Side-chain substitutions in a minibinder against a bacterial lipoprotein

The target was an ABC-type transport auxiliary lipoprotein component domain-containing protein from Verrucomicrobiota, with this sequence: MNRLPASRAASLLAVALTAAGCASYQLGPVNPAIPAGQAVEVGLFQNATPLPGLAESVNASIRRELQRDGTFALATADDGDVLLTGSIDTYRRSPVSFQPRDILTVRDFEVELITRVRAAEKATGQVLLDRELTGRTTVRLGGDLASAERQALPLLANDLAKQAVALLAEGGW

The starting design was a helical minibinder of 70 residues: SSELEEELRELEETNEVLAKMLEGYGAIILYLKRTGAPEEAIKIVSRLWDRTWDMILEYERMIREVKARM

Computed backbone of the complex, before any changes:
Amino acid sequence: MNRLPASRAASLLAVALTAAGCASYQLGPVNPAIPAGQAVEVGLFQNATPLPGLAESVNASIRRELQRDGTFALATADDGDVLLTGSIDTYRRSPVSFQPRDILTVRDFEVELITRVRAAEKATGQVLLDRELTGRTTVRLGGDLASAERQALPLLANDLAKQAVALLAEGGW
Amino acid sequence: SSELEEELRELEETNEVLAKMLEGYGAIILYLKRTGAPEEAIKIVSRLWDRTWDMILEYERMIREVKARM
């Protein structure tokens, strides 16, 4: 087991150094990061779903998340460096079981919001990011289905906003 | 009006049946997924579940409208 003679240890070290020096370099220019401190302008999010108010909820959630995250400045006029826009394409729901163990009836559902998010450099129009994101939350059925669904929408918008801002901040698109 | 009360009762009775259908379809979907049923079968029941959901929303709206007229 400790059969790593000095030559084997050196070989393992040489392989590790080679991998660390060259192979571990992220392909930085493939998806260039948006520099920290740039002003992000949150533009229009189109709503292609039948659920009203999603565009406003998503916009507000992204603005709040940008301020909370702090990597980027939030543009307060149309003077941002990066324009963030999107299209809310699909609202899905599906059953999920979180019943007490003696009850076989499904009373929980998952909702998803499938949204394409686009970031472009405002001065040039160069697309920096164009990705599909899925916001998710789980909601319990109560007596009033419309109210349960309506209460889910801000949770979906918040989850989507966290993903969008994290993606912008990571620079690894 | 006793006419509105009758209409409300009929709407609420139907909505109760729809709620039971939704619960049943949901349980069937989860069972099919757990047992590795063909995706086609899951899609069929999922469509029924989705339609039932929309019907419940419509009945909830109608119930609210009748109650507002009472």

The site on the target combined three kinds of structure. Strands supplied Arg93, Pro95, Phe109 and Val139, loops supplied Val96, Ser97, Val106, Arg107, Leu141 and Asp144, and a helix beginning just after Asp144 supplied Leu145, Ala146 and Glu149. All structures here were computed, and every statement about binding is a prediction from a modeled interface, with nothing measured.

The starting binder met this site with two helices. On the first, Glu23 formed a salt bridge with the target's Arg107, while Ile29 and Leu30 lay against Pro95 and the nearby loops. On the second, Trp49 and Trp53 rested on the strands, with Asp50 and Asp54 pairing with the target's Arg93. Farther along, the binder's Ile56, Leu57 and Glu60 met the start of the target helix. In what follows, substituted residues always belong to the binder, and their partners to the target.

Design 1. With Ala19Val, in the first helix, predicted affinity rose above that of the starting design. Alanine had made no stable contact, whereas valine just reached the target's Leu141. Elsewhere, the binder's Glu23 settled against Arg107, Asp50 gained a backbone hydrogen bond with Arg93, and Trp53 lost its packing against Leu141. The extra nonpolar bulk beside a leucine may have helped, though so may those small rearrangements. This became the best design so far.

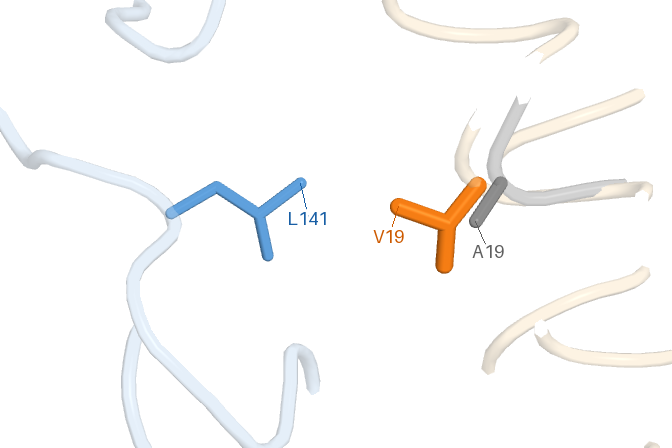
Ala19Val beside the target's Leu141, with the old side chain in gray, the new one in orange and target residues in blue. Only one of the repeated predictions is pictured each time, with dashes for its possible hydrogen bonds; the description keeps to bonds found in a majority of the models.

Design 2. Leu30Asn, also in the first helix, was expected to reduce affinity relative to design 1. Leucine had nestled against the target's Val96, Ser97 and Val106, and the shorter, polar asparagine only grazed them. In this setting it apparently gave up hydrophobic contact without receiving a hydrogen bond in return. The substitution was not kept.

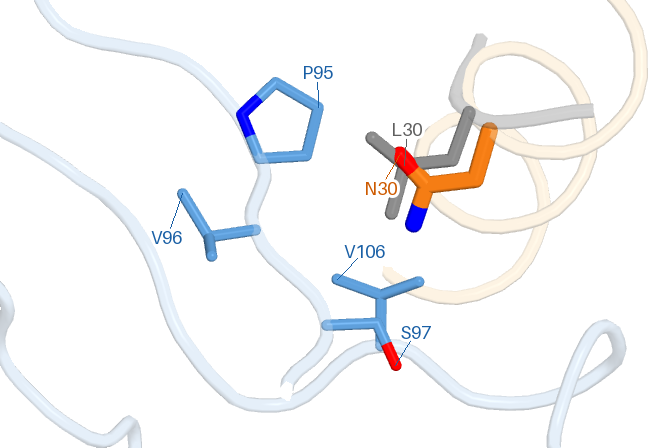
Leu30Asn with the target's Pro95, Val96, Ser97 and Val106.

Design 3. Lys20Glu, Glu23Ala and Leu30Asn together scored below design 1. Position 20 had no lasting contact with either charge. Ala23 lay against the target's Val106, but the glutamate's salt bridge to Arg107 was gone, and Asn30 merely brushed Val96, Ser97 and Phe98. Since Leu30Asn alone had already lowered predicted affinity, this result said little about the other two substitutions. Design 1 remained the best so far.

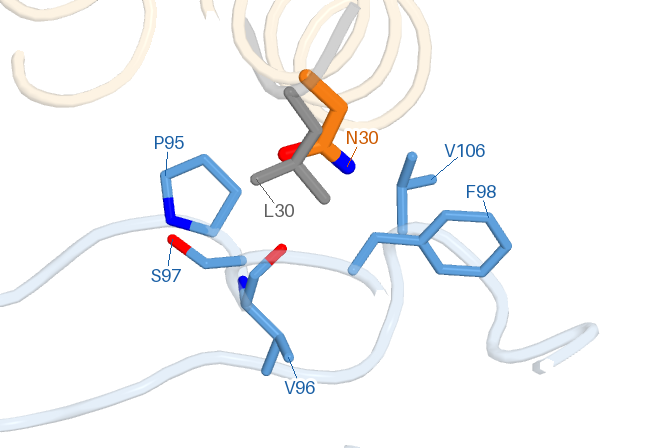
Leu30Asn with the target's Pro95, Val96, Ser97, Phe98 and Val106.

Design 4. Predicted binding was reduced by Glu60Gln, in the second helix, and design 1 was retained. Glutamate had sat near the target's Asp144, a like charge, while hydrogen bonding to the backbone of Leu145 and Ala146. Glutamine removed that repulsion and kept the packing, but bonded to Gly143 and Leu145 instead, and the binder's Arg64 came close to the target's Arg150. The first turn of a helix exposes backbone NH groups that welcome a negative charge, so the carboxylate may have been worth more there than it cost beside Asp144.

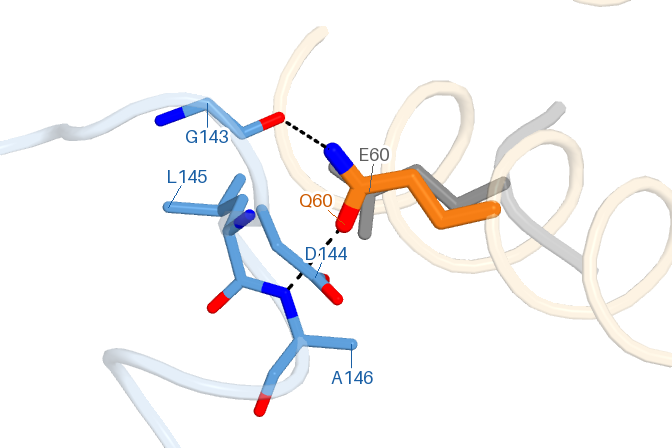
Glu60Gln with the target's Gly143, Asp144, Leu145 and Ala146.

Design 5. When Leu57Asn was made in the second helix, predicted affinity fell below that of design 1. Leucine had covered the target's Leu145 and Ala146, while asparagine made only glancing contact with them and with Glu149. A small polar amide was probably a poor match for this nonpolar patch, and it was not carried forward.

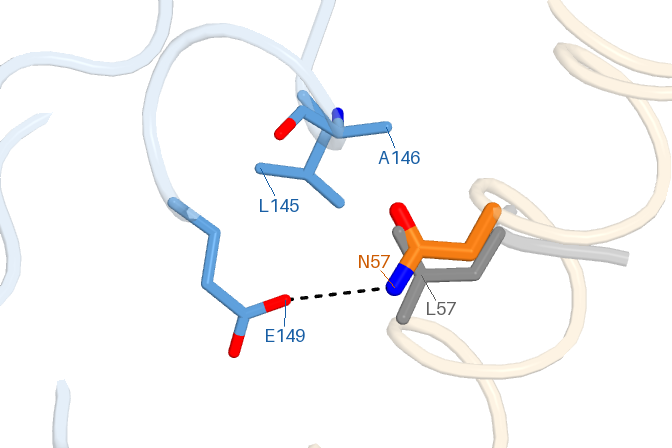
Leu57Asn with the target's Leu145, Ala146 and Glu149.

Design 6. Leu57Ile left predicted binding essentially unchanged. Isoleucine lay against the target's Leu145 and Ala146 just as leucine had. Taken with the asparagine result, this suggested that the position needed a hydrophobic side chain of about this size, with some freedom in its branching. Design 1, with its leucine, stayed the best so far.

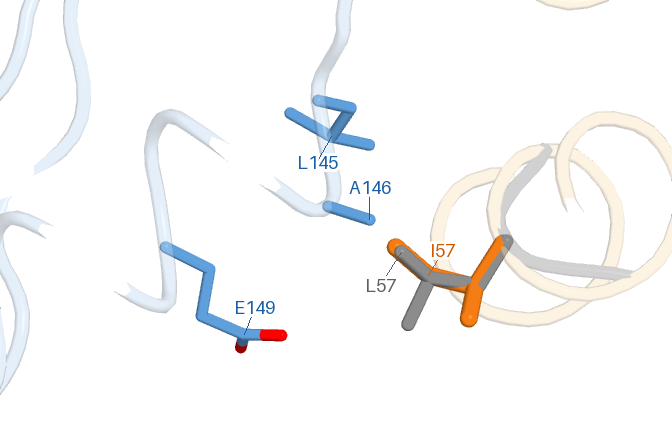
Leu57Ile with the target's Leu145, Ala146 and Glu149.

Design 7. Glu60Leu scored far below design 1. Leucine still made contact with the target's Leu145 and Ala146, and it carried no charge to repel Asp144, but its side chain could form no hydrogen bonds. The loss was larger than with glutamine, suggesting that polar bonds to this stretch of backbone mattered more than nonpolar cover. Glu60 was kept.

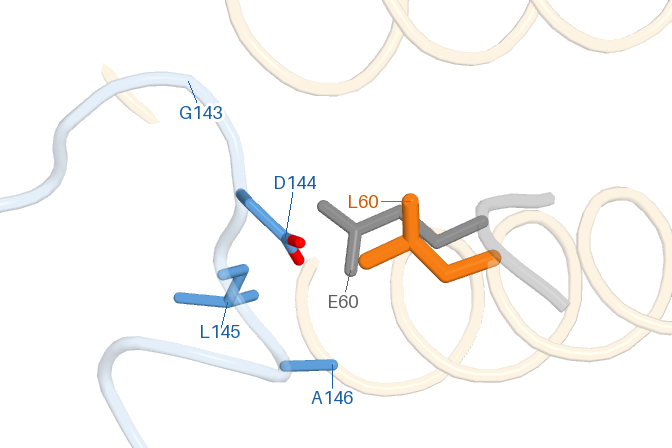
Glu60Leu with the target's Gly143, Asp144, Leu145 and Ala146.

Design 8. The combination of Lys20Glu, Leu30Asn and Trp49Leu was expected to enhance affinity over design 1. Position 20 still had no stable partner. Trp49 had spread across the target's Arg93, Ser94, Pro95 and Phe109, whereas leucine kept only Phe109. Asn30, in place of leucine's contacts with Val96, Ser97 and Val106, now lay against Pro95 and hydrogen bonded to the Val96 backbone. The binder's Leu22 and Glu23 gained packing against Leu141, and Trp53 reached Val139. Meanwhile Glu23 left Arg107, and Asp50 lost its backbone bond with Arg93. Removing the bulky tryptophan may have let the helices reseat in a way that suited asparagine, but Trp49Leu was never tried alone, so the gain belonged to the set. All three substitutions were carried forward in the new best design so far.

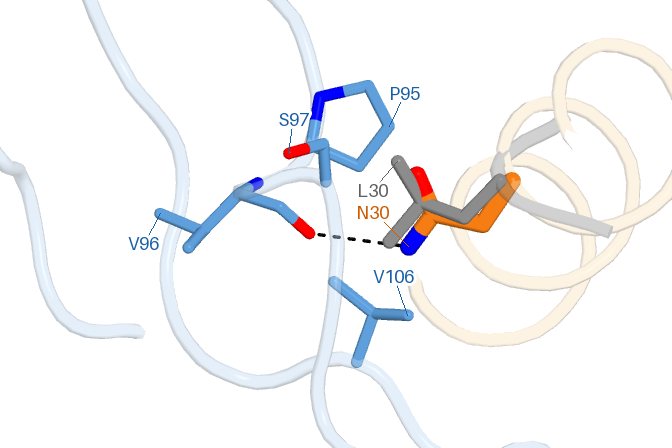
Leu30Asn with the target's Pro95, Val96, Ser97 and Val106.

Design 9. With Leu22Phe, in the first helix, predicted affinity fell sharply from that of design 8. Leucine had fitted against the target's Phe109 and Leu141. The variant could not be placed on the target with confidence, so there were no reliable new contacts to examine. The larger, rigid ring may simply not have fitted that space, and Leu22 stayed.

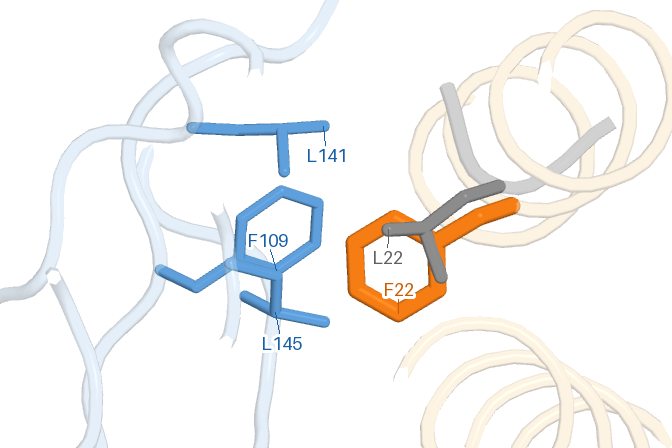
Leu22Phe with the target's Phe109, Leu141 and Leu145.

Design 10. Glu60Gln, this time made in design 8, reduced predicted binding. Glutamine kept contact with the target's Asp144 and a hydrogen bond to the Ala146 backbone, but lost both the bond to Leu145 and the packing against it. A new contact between the binder's Asn30 and the target's Ile103 evidently did not compensate. Glutamate had now been favored over its neutral counterpart in two backgrounds, and design 8 remained the best so far.

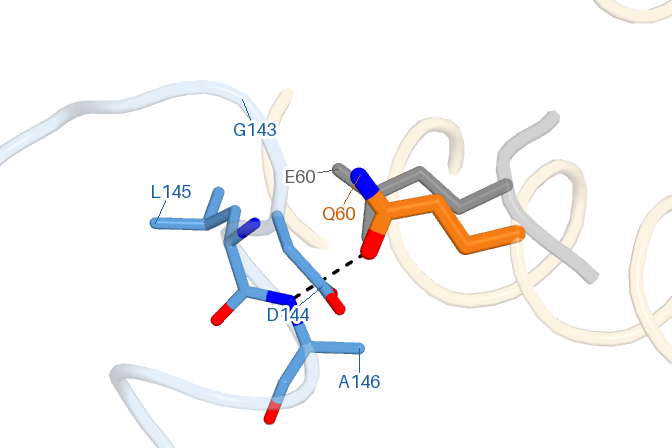
Glu60Gln with the target's Gly143, Asp144, Leu145 and Ala146.

Design 11. Val19Ala, Arg34Glu and Glu60Ile together were expected to reduce affinity greatly compared with design 8. Beforehand, Val19 had rested on the target's Leu141, Arg34 had lightly touched Ile103, and Glu60 had held the backbone of Leu145 and Ala146. Afterward, no dependable binding arrangement emerged. The result was consistent with the earlier costs of alanine at 19 and a nonpolar residue at 60, but could not be divided among the three substitutions. None was kept.

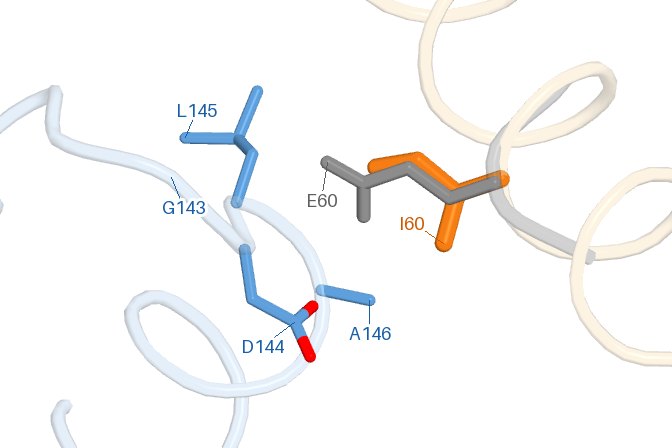
Glu60Ile, with the variant laid onto the earlier design's pose, beside the target's Gly143, Asp144, Leu145 and Ala146.

Design 12. Glu60Asp scored below design 8. Aspartate kept the negative charge near the target's Asp144, but lost glutamate's packing and its hydrogen bonds to Leu145 and Ala146. Being one methylene shorter, it presumably bore the repulsion without reaching the backbone. The binder's Tyr31 gained contact with the target's Ile103, yet the overall result suggested that length mattered at position 60 as well as charge. Glutamate stayed.

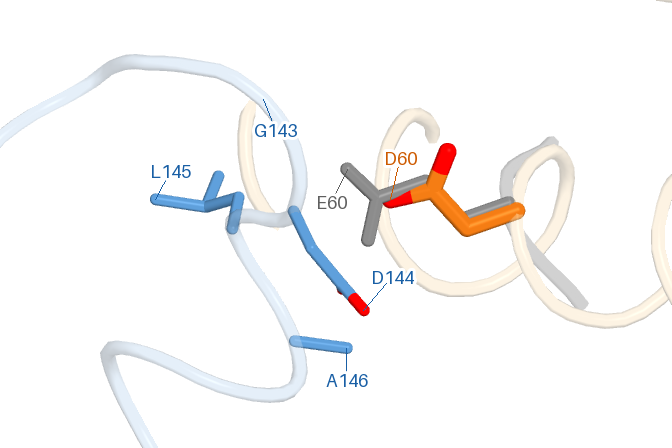
Glu60Asp with the target's Gly143, Asp144, Leu145 and Ala146.

Design 13. Asn30Leu, Ser46Asp and Trp53Phe brought a large fall in predicted affinity from design 8. Leu30 lay against the target's Pro95 and Ser97 but gave up the hydrogen bond to Val96. Asp46 only just reached Arg93, where serine had made no stable contact. Phe53 retained Arg93, Phe109 and Leu145, but lost Val139 and Glu149, including tryptophan's hydrogen bond to the latter. The binder's Leu49 picked up Pro95. A smaller ring without the indole NH was a plausible cause of the fall, although the other substitutions could have shared in it. Design 8 was retained.

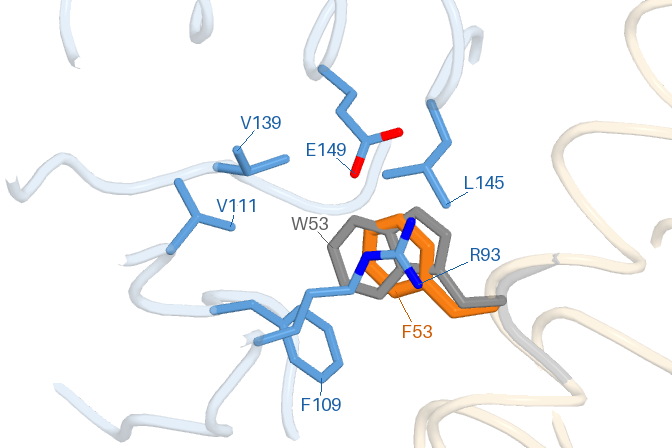
Trp53Phe with the target's Arg93, Phe109, Val111, Val139, Leu145 and Glu149.

Design 14. With Glu23Ala alone, predicted binding was improved over design 8. By this stage the glutamate no longer paired with the target's Arg107 and instead lay against Leu141. Alanine made only light contact with Val106 and Leu141, so added packing did not explain the gain. More likely, it helped to remove an unpaired charge from a nonpolar surface, and alanine also suits a helix well. The same substitution in design 3 had removed a salt bridge, a cost it did not carry here. This became the best design so far.

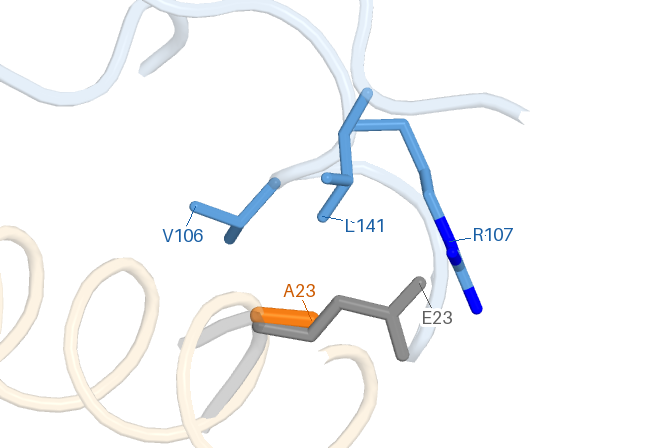
Glu23Ala with the target's Val106, Arg107 and Leu141.

Design 15. Leu22Ile, Ala27Gly and Glu60Gln together scored below design 14. Ile22 preserved the contacts with the target's Phe109 and Leu141. Gly27 skimmed Leu104 and Val106, much as alanine had skimmed Val106. Gln60 hydrogen bonded to the backbone of Gly143, Leu145 and Ala146, so lost contacts offered no clear explanation. The missing charge at 60 and glycine's tendency to loosen a helix were both possible causes, and these substitutions were not adopted.

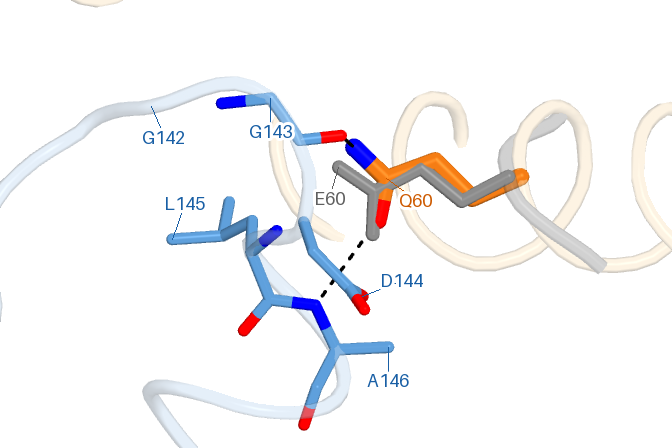
Glu60Gln with the target's Gly142, Gly143, Asp144, Leu145 and Ala146.

The best design overall was design 14, which carried Ala19Val, Lys20Glu, Glu23Ala, Leu30Asn and Trp49Leu. Its predicted affinity was far above that of the starting design, and its interface was modeled with confidence. Its sequence was: SSELEEELRELEETNEVLVEMLAGYGAIINYLKRTGAPEEAIKIVSRLLDRTWDMILEYERMIREVKARM

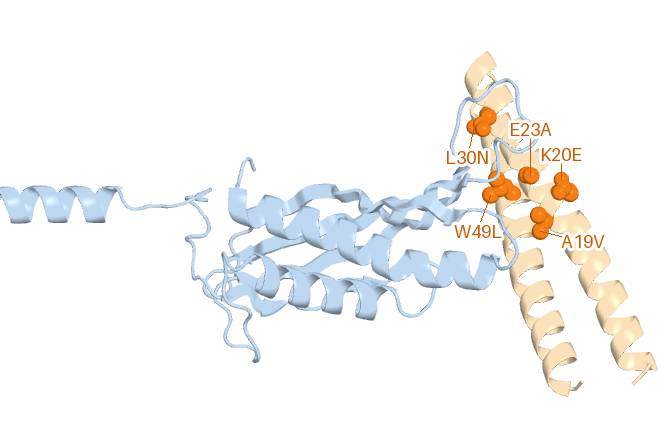
The whole final complex, with the target in pale blue, the binder in pale orange and the side chains that differ from the start as orange spheres.

Against this target, the predictions favored a closely fitted nonpolar surface with a few well-placed polar groups. Around the target's Phe109 and Leu141, they favored valine at binder position 19, leucine over phenylalanine at 22, and alanine at 23 once glutamate had lost its partner. Leu49 on Phe109 and Asn30 on Pro95 were favored as part of a set, and asparagine at 30 scored worse while Trp49 remained. Trp53 bridged the target's strands and helix and bonded to Glu149, and the one design that replaced it, among other changes, scored far lower. Ile29, Ile56 and the salt bridges from Asp50 and Asp54 to the target's Arg93 persisted, but were never tested by substitution.

At the start of the target helix, the predictions favored leucine or isoleucine at binder position 57 and, most consistently, glutamate at 60, which reached the backbone of Leu145 and Ala146 despite the neighboring Asp144. They argued against extra bulk at 22, a small polar residue at 57, and a shorter, neutral or nonpolar replacement at 60.